Mutations in an antibody Fv against ribonuclease P protein component 1

The target was ribonuclease P protein component 1 from a Candidatus Woesearchaeota archaeon.

Target sequence: MEKNVDILRGEFIGKQVKALNKGTEGKIIDESKNSFLIRTKNNMKKRLLKQNALFELKLKSGNALIDGNSILMKPEDRIKIRKPAQRVPKI

Starting Fv, numbered sequentially along each chain: VH: QVQLQQSGAELARPGASVKLSCKASGYTITDRLTQWLKQRPGQGLEWIGAIYSSVGYIKFTQKFKDKATLTADKSSTTAYMQLSSLASEDSAVYYCARDGDGDVNMAYWGQGTTLTVSS VL: QAVVTQESALTTSPGETVTLTCRSSTGAVAESNGANWVQEKPDHLFTGLIGGTSNRAPGVPARFSGSLIGDKAALIITGAQTEDEAIYFCALWDNLQWVFGGGTKLTVL

All structures and binding outcomes described here were computed predictions, not measurements.

1. The starting Fv, the first parent, received VH Ser54→Val and Asp103→Thr. In CDR-H2, Ser54 had grazed target Met1; in CDR-H3, Asp103 had packed against target Lys22 and hydrogen-bonded to Thr24. Predicted affinity was essentially unchanged, and the parent was kept. VH Val54 made no steady contact and Thr103 only brushed target Gly23, suggesting that the aspartate's bonds were dispensable.

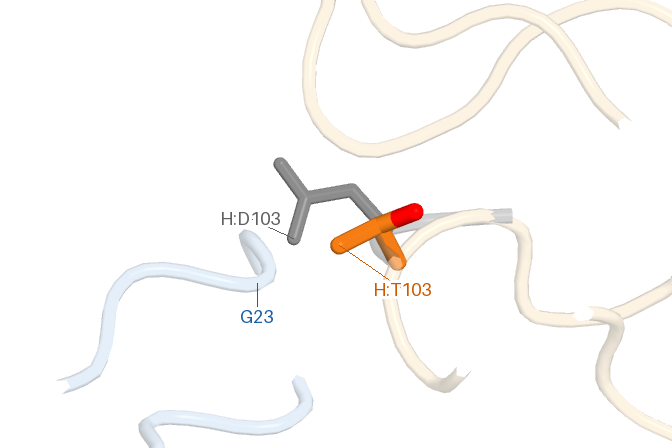
VH Asp103→Thr near target Gly23, with the old binder overlaid on the new pose (old side chain gray, new orange, target blue). Each close-up shows one of several predicted models, with close polar atoms joined by dashes; the description keeps to bonds found in a majority of the models.

2. VH Asp103→Ser was paired with VH Asn105→Leu, replacing the partner of target Lys22 and Thr24 and an asparagine bonded to the target's Leu20 backbone. Predicted affinity rose, making this the parent. VH Ser103 contacted little, but Leu105 packed against target Leu20. VL Trp93 gained target Leu54, while VL Trp98 left target Asn21. Added hydrophobic contact may have helped, though neither mutation was tested alone.

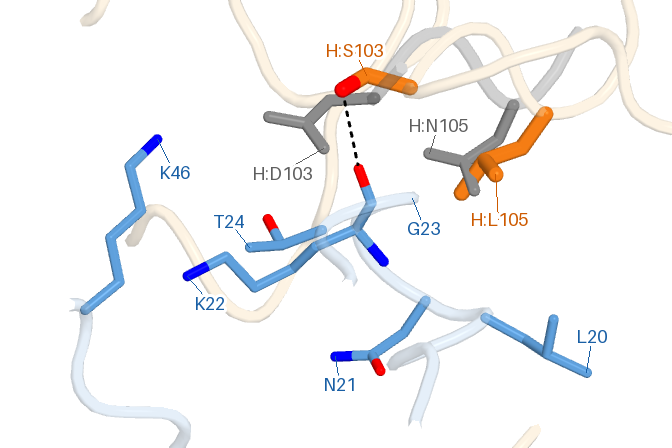
VH Asn105→Leu and Asp103→Ser beside target Leu20 to Thr24.

3. This design combined VH Tyr57→Thr with VL Asn95→Ile. The tyrosine had rested on target Leu54 and Leu65, and the asparagine's backbone had bonded to target Asn52. Predicted affinity was higher, and both mutations were carried forward. The pose shifted: VH Thr57 packed against target Ala64 and Leu65 and hydrogen-bonded to the Leu65 backbone, while VL Ile95 lacked steady contact. The smaller threonine probably let CDR-H2 settle against this strand.

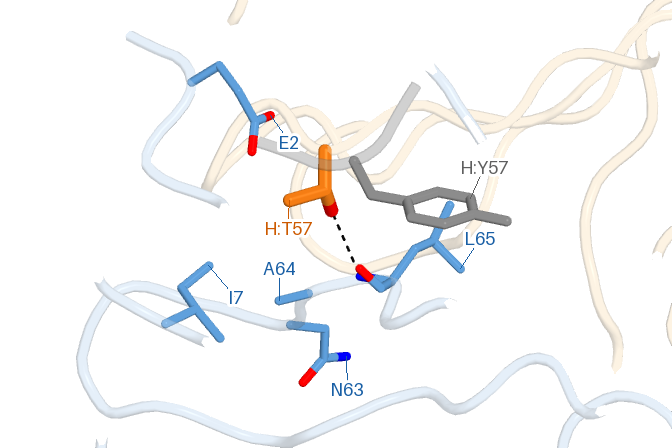
VH Tyr57→Thr near target Ala64 and Leu65, with the old binder overlaid on the new pose.

4. In CDR-L3, VL Leu96→Thr and Trp98→Ser replaced residues that packed, respectively, against target Asn52 and Asp67 and against target Asn21. Predicted affinity fell, so neither was kept. VL Thr96 only grazed target Asp67 and Asn69, and VL Ser98 made no steady contact. The smaller polar residues probably covered too little surface.

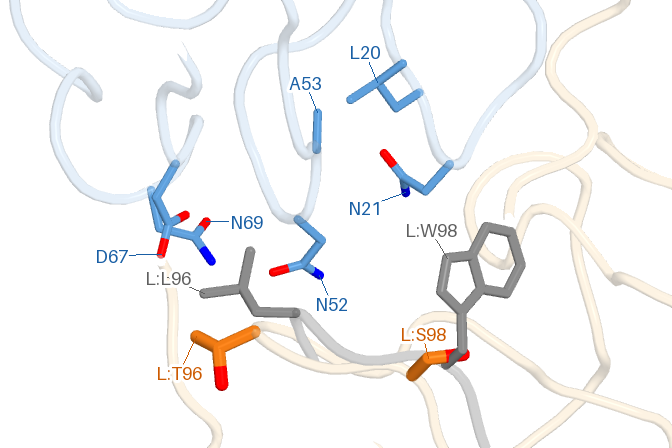
VL Leu96→Thr and Trp98→Ser near target Asn21, Asn52, Asp67 and Asn69.

5. VH Ser53→Trp and Ser54→Asp altered two serines, the first without steady contact and the second lightly touching target Ser61, Gly62 and Asn63. Predicted affinity was lower, and the parent stood. VH Trp53 found no partner, and Asp54 still grazed target Ser61 and Gly62. These contacts did not explain the decline.

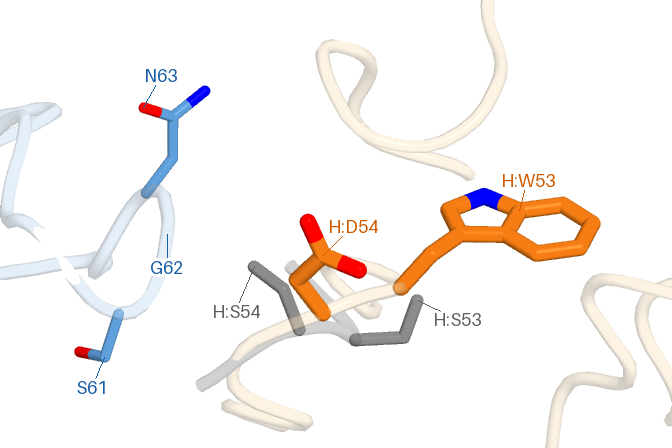
VH Ser54→Asp and Ser53→Trp near target Ser61, Gly62 and Asn63.

6. VH Ser54→His, beside the same target loop, accompanied VH Gly102→Glu, where the glycine backbone had bonded to target Lys18. Predicted affinity fell, and the design was dropped. VH His54 packed against target Ser61 and bonded to its backbone, while VH Glu102 had no steady contact. With contacts both gained and lost, the cause remained unclear.

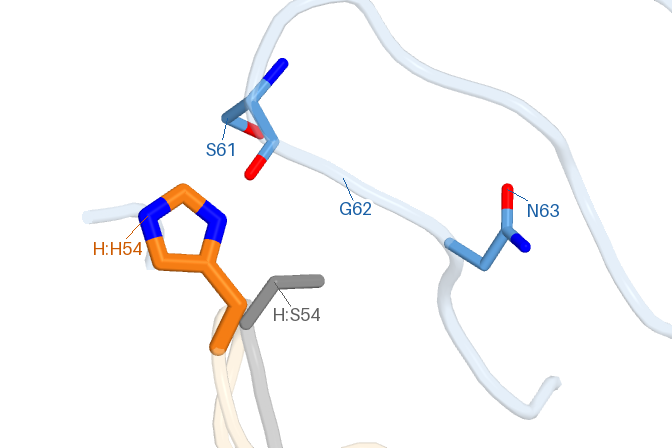
VH Ser54→His beside target Ser61, Gly62 and Asn63.

7. VH Thr57→Tyr and Ile58→Thr changed the residue bonded to the target's Leu65 backbone and a neighbor that grazed Leu65. Predicted affinity fell sharply; the parent was retained. VH Tyr57 again lay on target Leu54 and Leu65 without the backbone bond. This supported a role for VH Thr57, although the second mutation may have contributed.

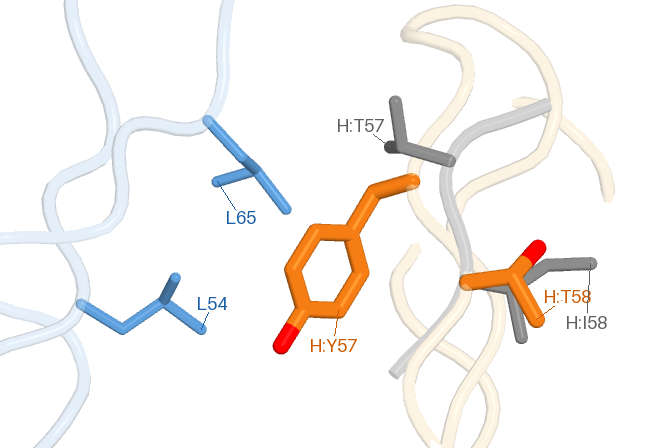
VH Thr57→Tyr and Ile58→Thr near target Leu54 and Leu65, with the old binder overlaid on the new pose.

8. VL Trp93→Gln was combined with VL Leu96→His. The tryptophan had packed against target Asn21 and Leu54 and bonded to the Asn52 backbone; the leucine had covered target Asn52 and Asp67. Predicted affinity was far lower, and both were discarded. No reliable binding pose emerged, plausibly because two large nonpolar surfaces had been removed together.

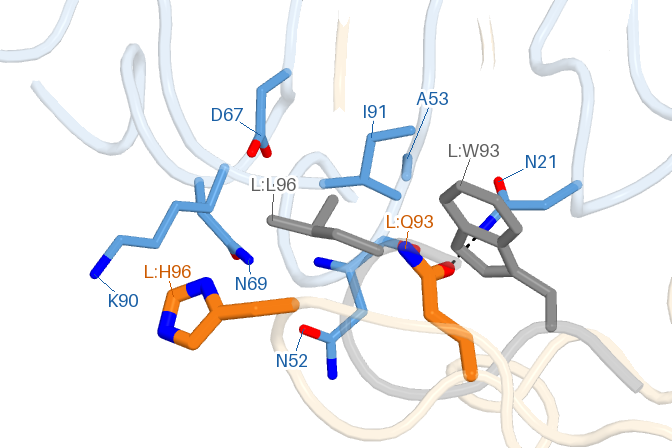
VL Trp93→Gln and Leu96→His with target Asn21, Asn52 and Asp67.

9. VH Ile51→Leu and VL Gly34→Phe replaced residues that lightly touched target Leu65 and Asn21, respectively. A steep fall in predicted affinity left the parent in place. The complex could not be modelled confidently. An aromatic ring may not have fitted where the CDR-L1 glycine approached the target.

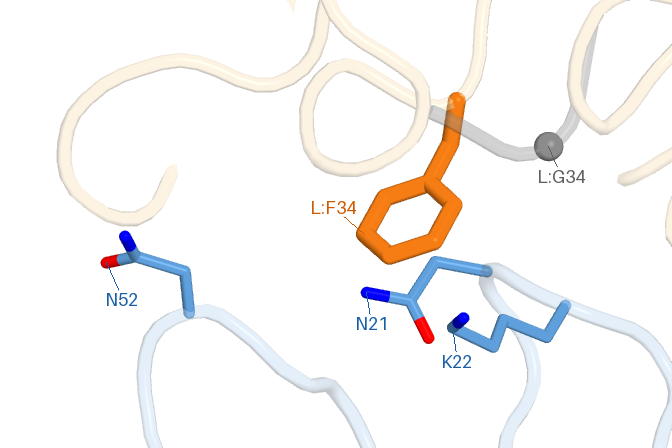
VL Gly34→Phe near target Asn21, Lys22 and Asn52.

10. VH Leu33→Tyr, in CDR-H1, was paired with VH Ile58→Thr. The leucine had packed against target Leu65, which the isoleucine grazed. Predicted affinity fell, and neither was adopted. In a shifted pose, VH Tyr33 lay on target Leu20, VH Thr58 brushed target Ile91, and VH Thr57 lost its backbone bond. The mutations apparently disturbed the fit around target Leu65.

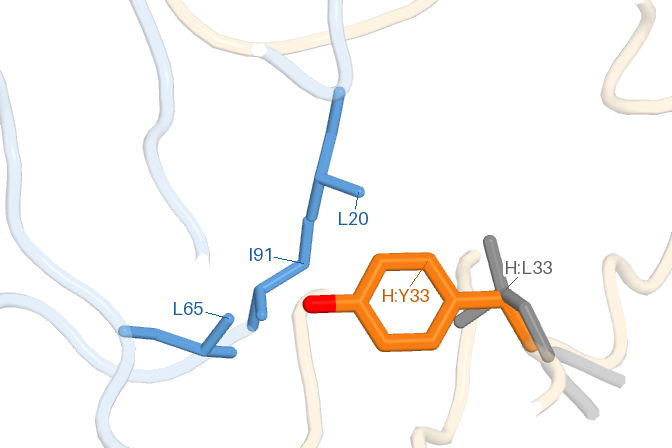
VH Leu33→Tyr with target Leu20, Leu65 and Ile91, the old binder overlaid on the new pose.

11. VH Gly102→Phe and VL Ser32→Thr changed residues whose backbones bonded to target Lys18 and Asn21, respectively. Predicted affinity held level, and the parent stayed. VL Thr32 kept its bond, which needed no particular side chain. VH Phe102 lost contact, suggesting that the bond to target Lys18 mattered little.

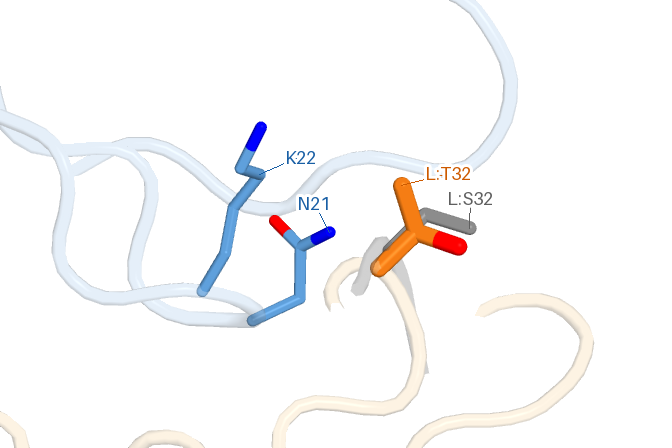
VL Ser32→Thr beside target Asn21 and Lys22.

12. VH Leu33→Thr and Ile58→Met again altered the pair beside target Leu65. Predicted affinity was much lower, so the design was set aside. VH Thr33 lost contact, while Met58 still grazed target Leu65. The pose shifted, separating VH Tyr52 from target Glu56 and breaking the VH Thr57 bond. As in design 10, VH Leu33 seemed to help hold CDR-H2 in position.

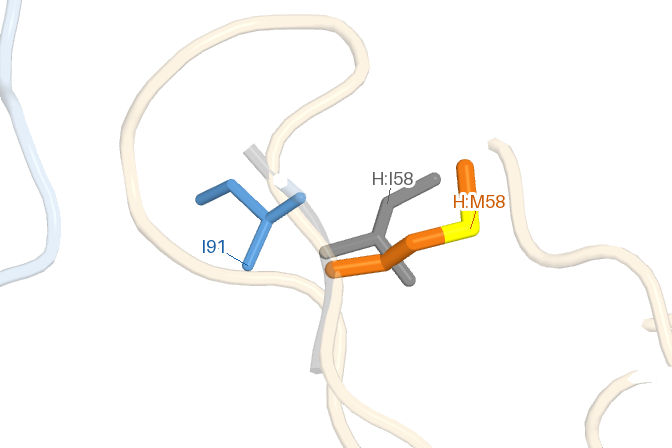
VH Ile58→Met near target Ile91, with the old binder overlaid on the new pose.

13. VH Tyr52→Phe accompanied VH Ile58→Val. The tyrosine had hydrogen-bonded to target Glu56 and packed against Glu56, Asn63 and Leu65; the isoleucine had grazed target Leu65. Predicted affinity barely moved, and the parent was kept. VH Phe52 preserved the packing and added target Ala64, while VH Val58 behaved like isoleucine. The ring therefore appeared more important than its hydroxyl.

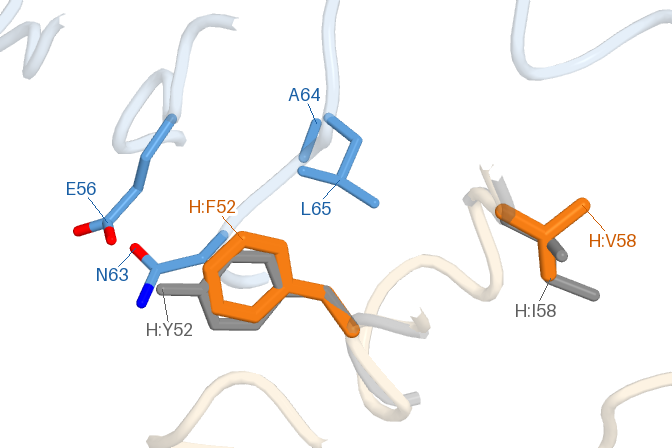
VH Tyr52→Phe and Ile58→Val near target Glu56, Asn63, Ala64 and Leu65.

14. VL Glu31→Lys and Gly34→Tyr replaced residues in light contact with target Lys22 and Asn21, respectively. Predicted affinity fell steeply, and both were rejected. No dependable pose was found. Crowding at VL position 34 would also fit design 9, though repulsion between VL Lys31 and target Lys22 was possible.

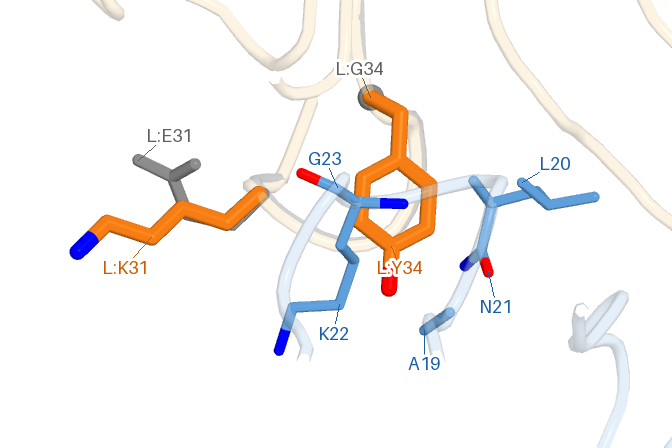
VL Gly34→Tyr and Glu31→Lys near target Asn21 and Lys22, with the variant overlaid on the parent's pose.

15. VH Tyr52→Asp and VL Trp93→Leu replaced the rings lying on target Glu56, Asn63 and Leu65 and on target Asn21 and Leu54, respectively. Predicted affinity was far lower, leaving the parent unchanged. The binding pose was uncertain. Lost aromatic packing was a likely cause, perhaps compounded by placing aspartate near target Glu56.

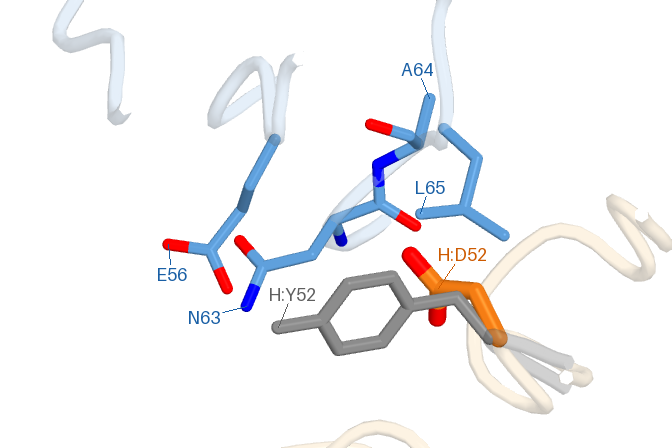
VH Tyr52→Asp near target Glu56, Asn63 and Leu65, with the variant overlaid on the parent's pose.

16. VH Asp99→Ile was combined with VL Ile95→Lys. In the parent, the aspartate sat near the like-charged target Glu56, and the isoleucine had no steady contact. Predicted affinity rose, and this design became the parent. VH Ile99 brushed target Leu20, VH Tyr52 and Val55 gained target Ala64 and Ile7, respectively, and VL Lys95 found no partner. Relief of charge repulsion was plausible, although the mutations were not separated.

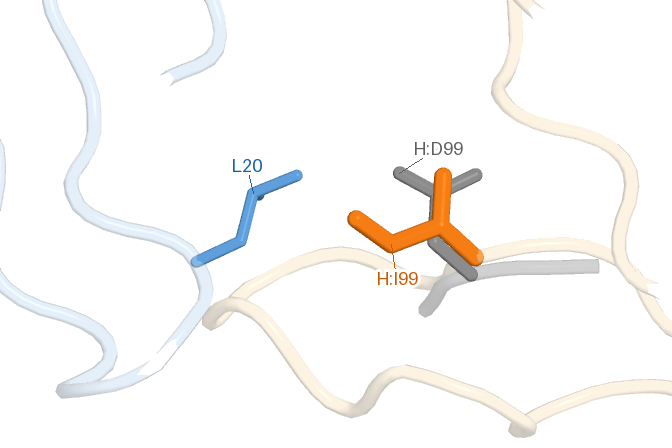
VH Asp99→Ile near target Leu20.

17. VH Gly56→Glu and VL Ser32→Tyr changed a glycine grazing target Lys3 and the serine whose backbone bonded to target Asn21. Predicted affinity stayed about the same, so the parent remained. VL Tyr32 preserved the bond, and VH Glu56 formed a salt bridge with target Lys3, perhaps too exposed to add much.

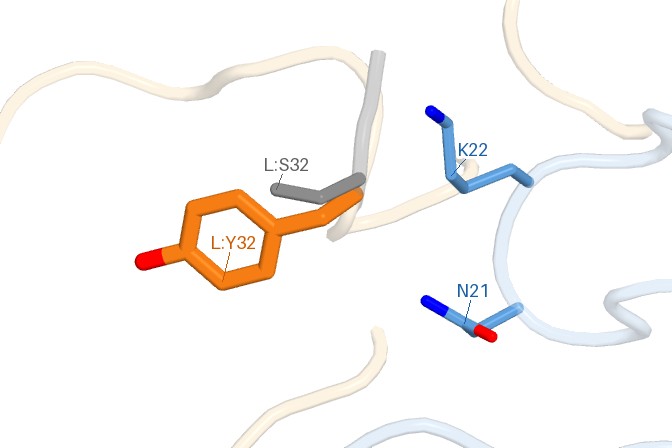
VL Ser32→Tyr beside target Asn21 and Lys22.

Design 16 was the best overall, with predicted affinity far higher than the starting Fv's and an interface modelled with moderate confidence. It carried VH Tyr57→Thr, Asp99→Ile, Asp103→Ser and Asn105→Leu, and VL Asn95→Lys.

Final Fv: VH: QVQLQQSGAELARPGASVKLSCKASGYTITDRLTQWLKQRPGQGLEWIGAIYSSVGTIKFTQKFKDKATLTADKSSTTAYMQLSSLASEDSAVYYCARIGDGSVLMAYWGQGTTLTVSS VL: QAVVTQESALTTSPGETVTLTCRSSTGAVAESNGANWVQEKPDHLFTGLIGGTSNRAPGVPARFSGSLIGDKAALIITGAQTEDEAIYFCALWDKLQWVFGGGTKLTVL

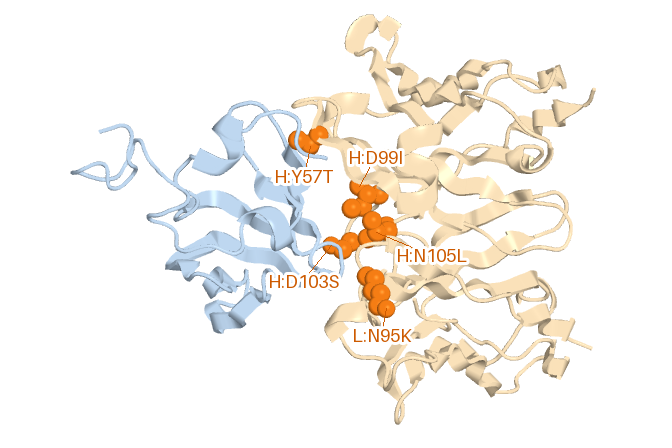
The final complex, with the target pale blue, the binder pale orange and side chains differing from the start as orange spheres.

The predictions favored close packing on two target patches. Around target Glu56 and Asn63 to Leu65, they favored an aromatic ring at VH 52, leucine at VH 33, and threonine at VH 57 bonding to the target backbone. VH Val55 added packing, and VH Lys59 formed a salt bridge with target Asp67. Around target Asn21, Asn52 and Leu54, they favored the large nonpolar VL Trp93, Leu96 and Trp98, with glycine at VL 34 allowing a backbone-to-backbone bond to target Asn21. Hydrophobic residues at VH 99 and 105 accompanied gains, though neither made firm contact in the final model. VL 32 tolerated varied side chains.

Within the limits of paired mutations, the predictions argued against bulk at VL 34, tyrosine at VH 57, acidic residues facing target Glu56, and replacing VH Leu33 or the large CDR-L3 side chains.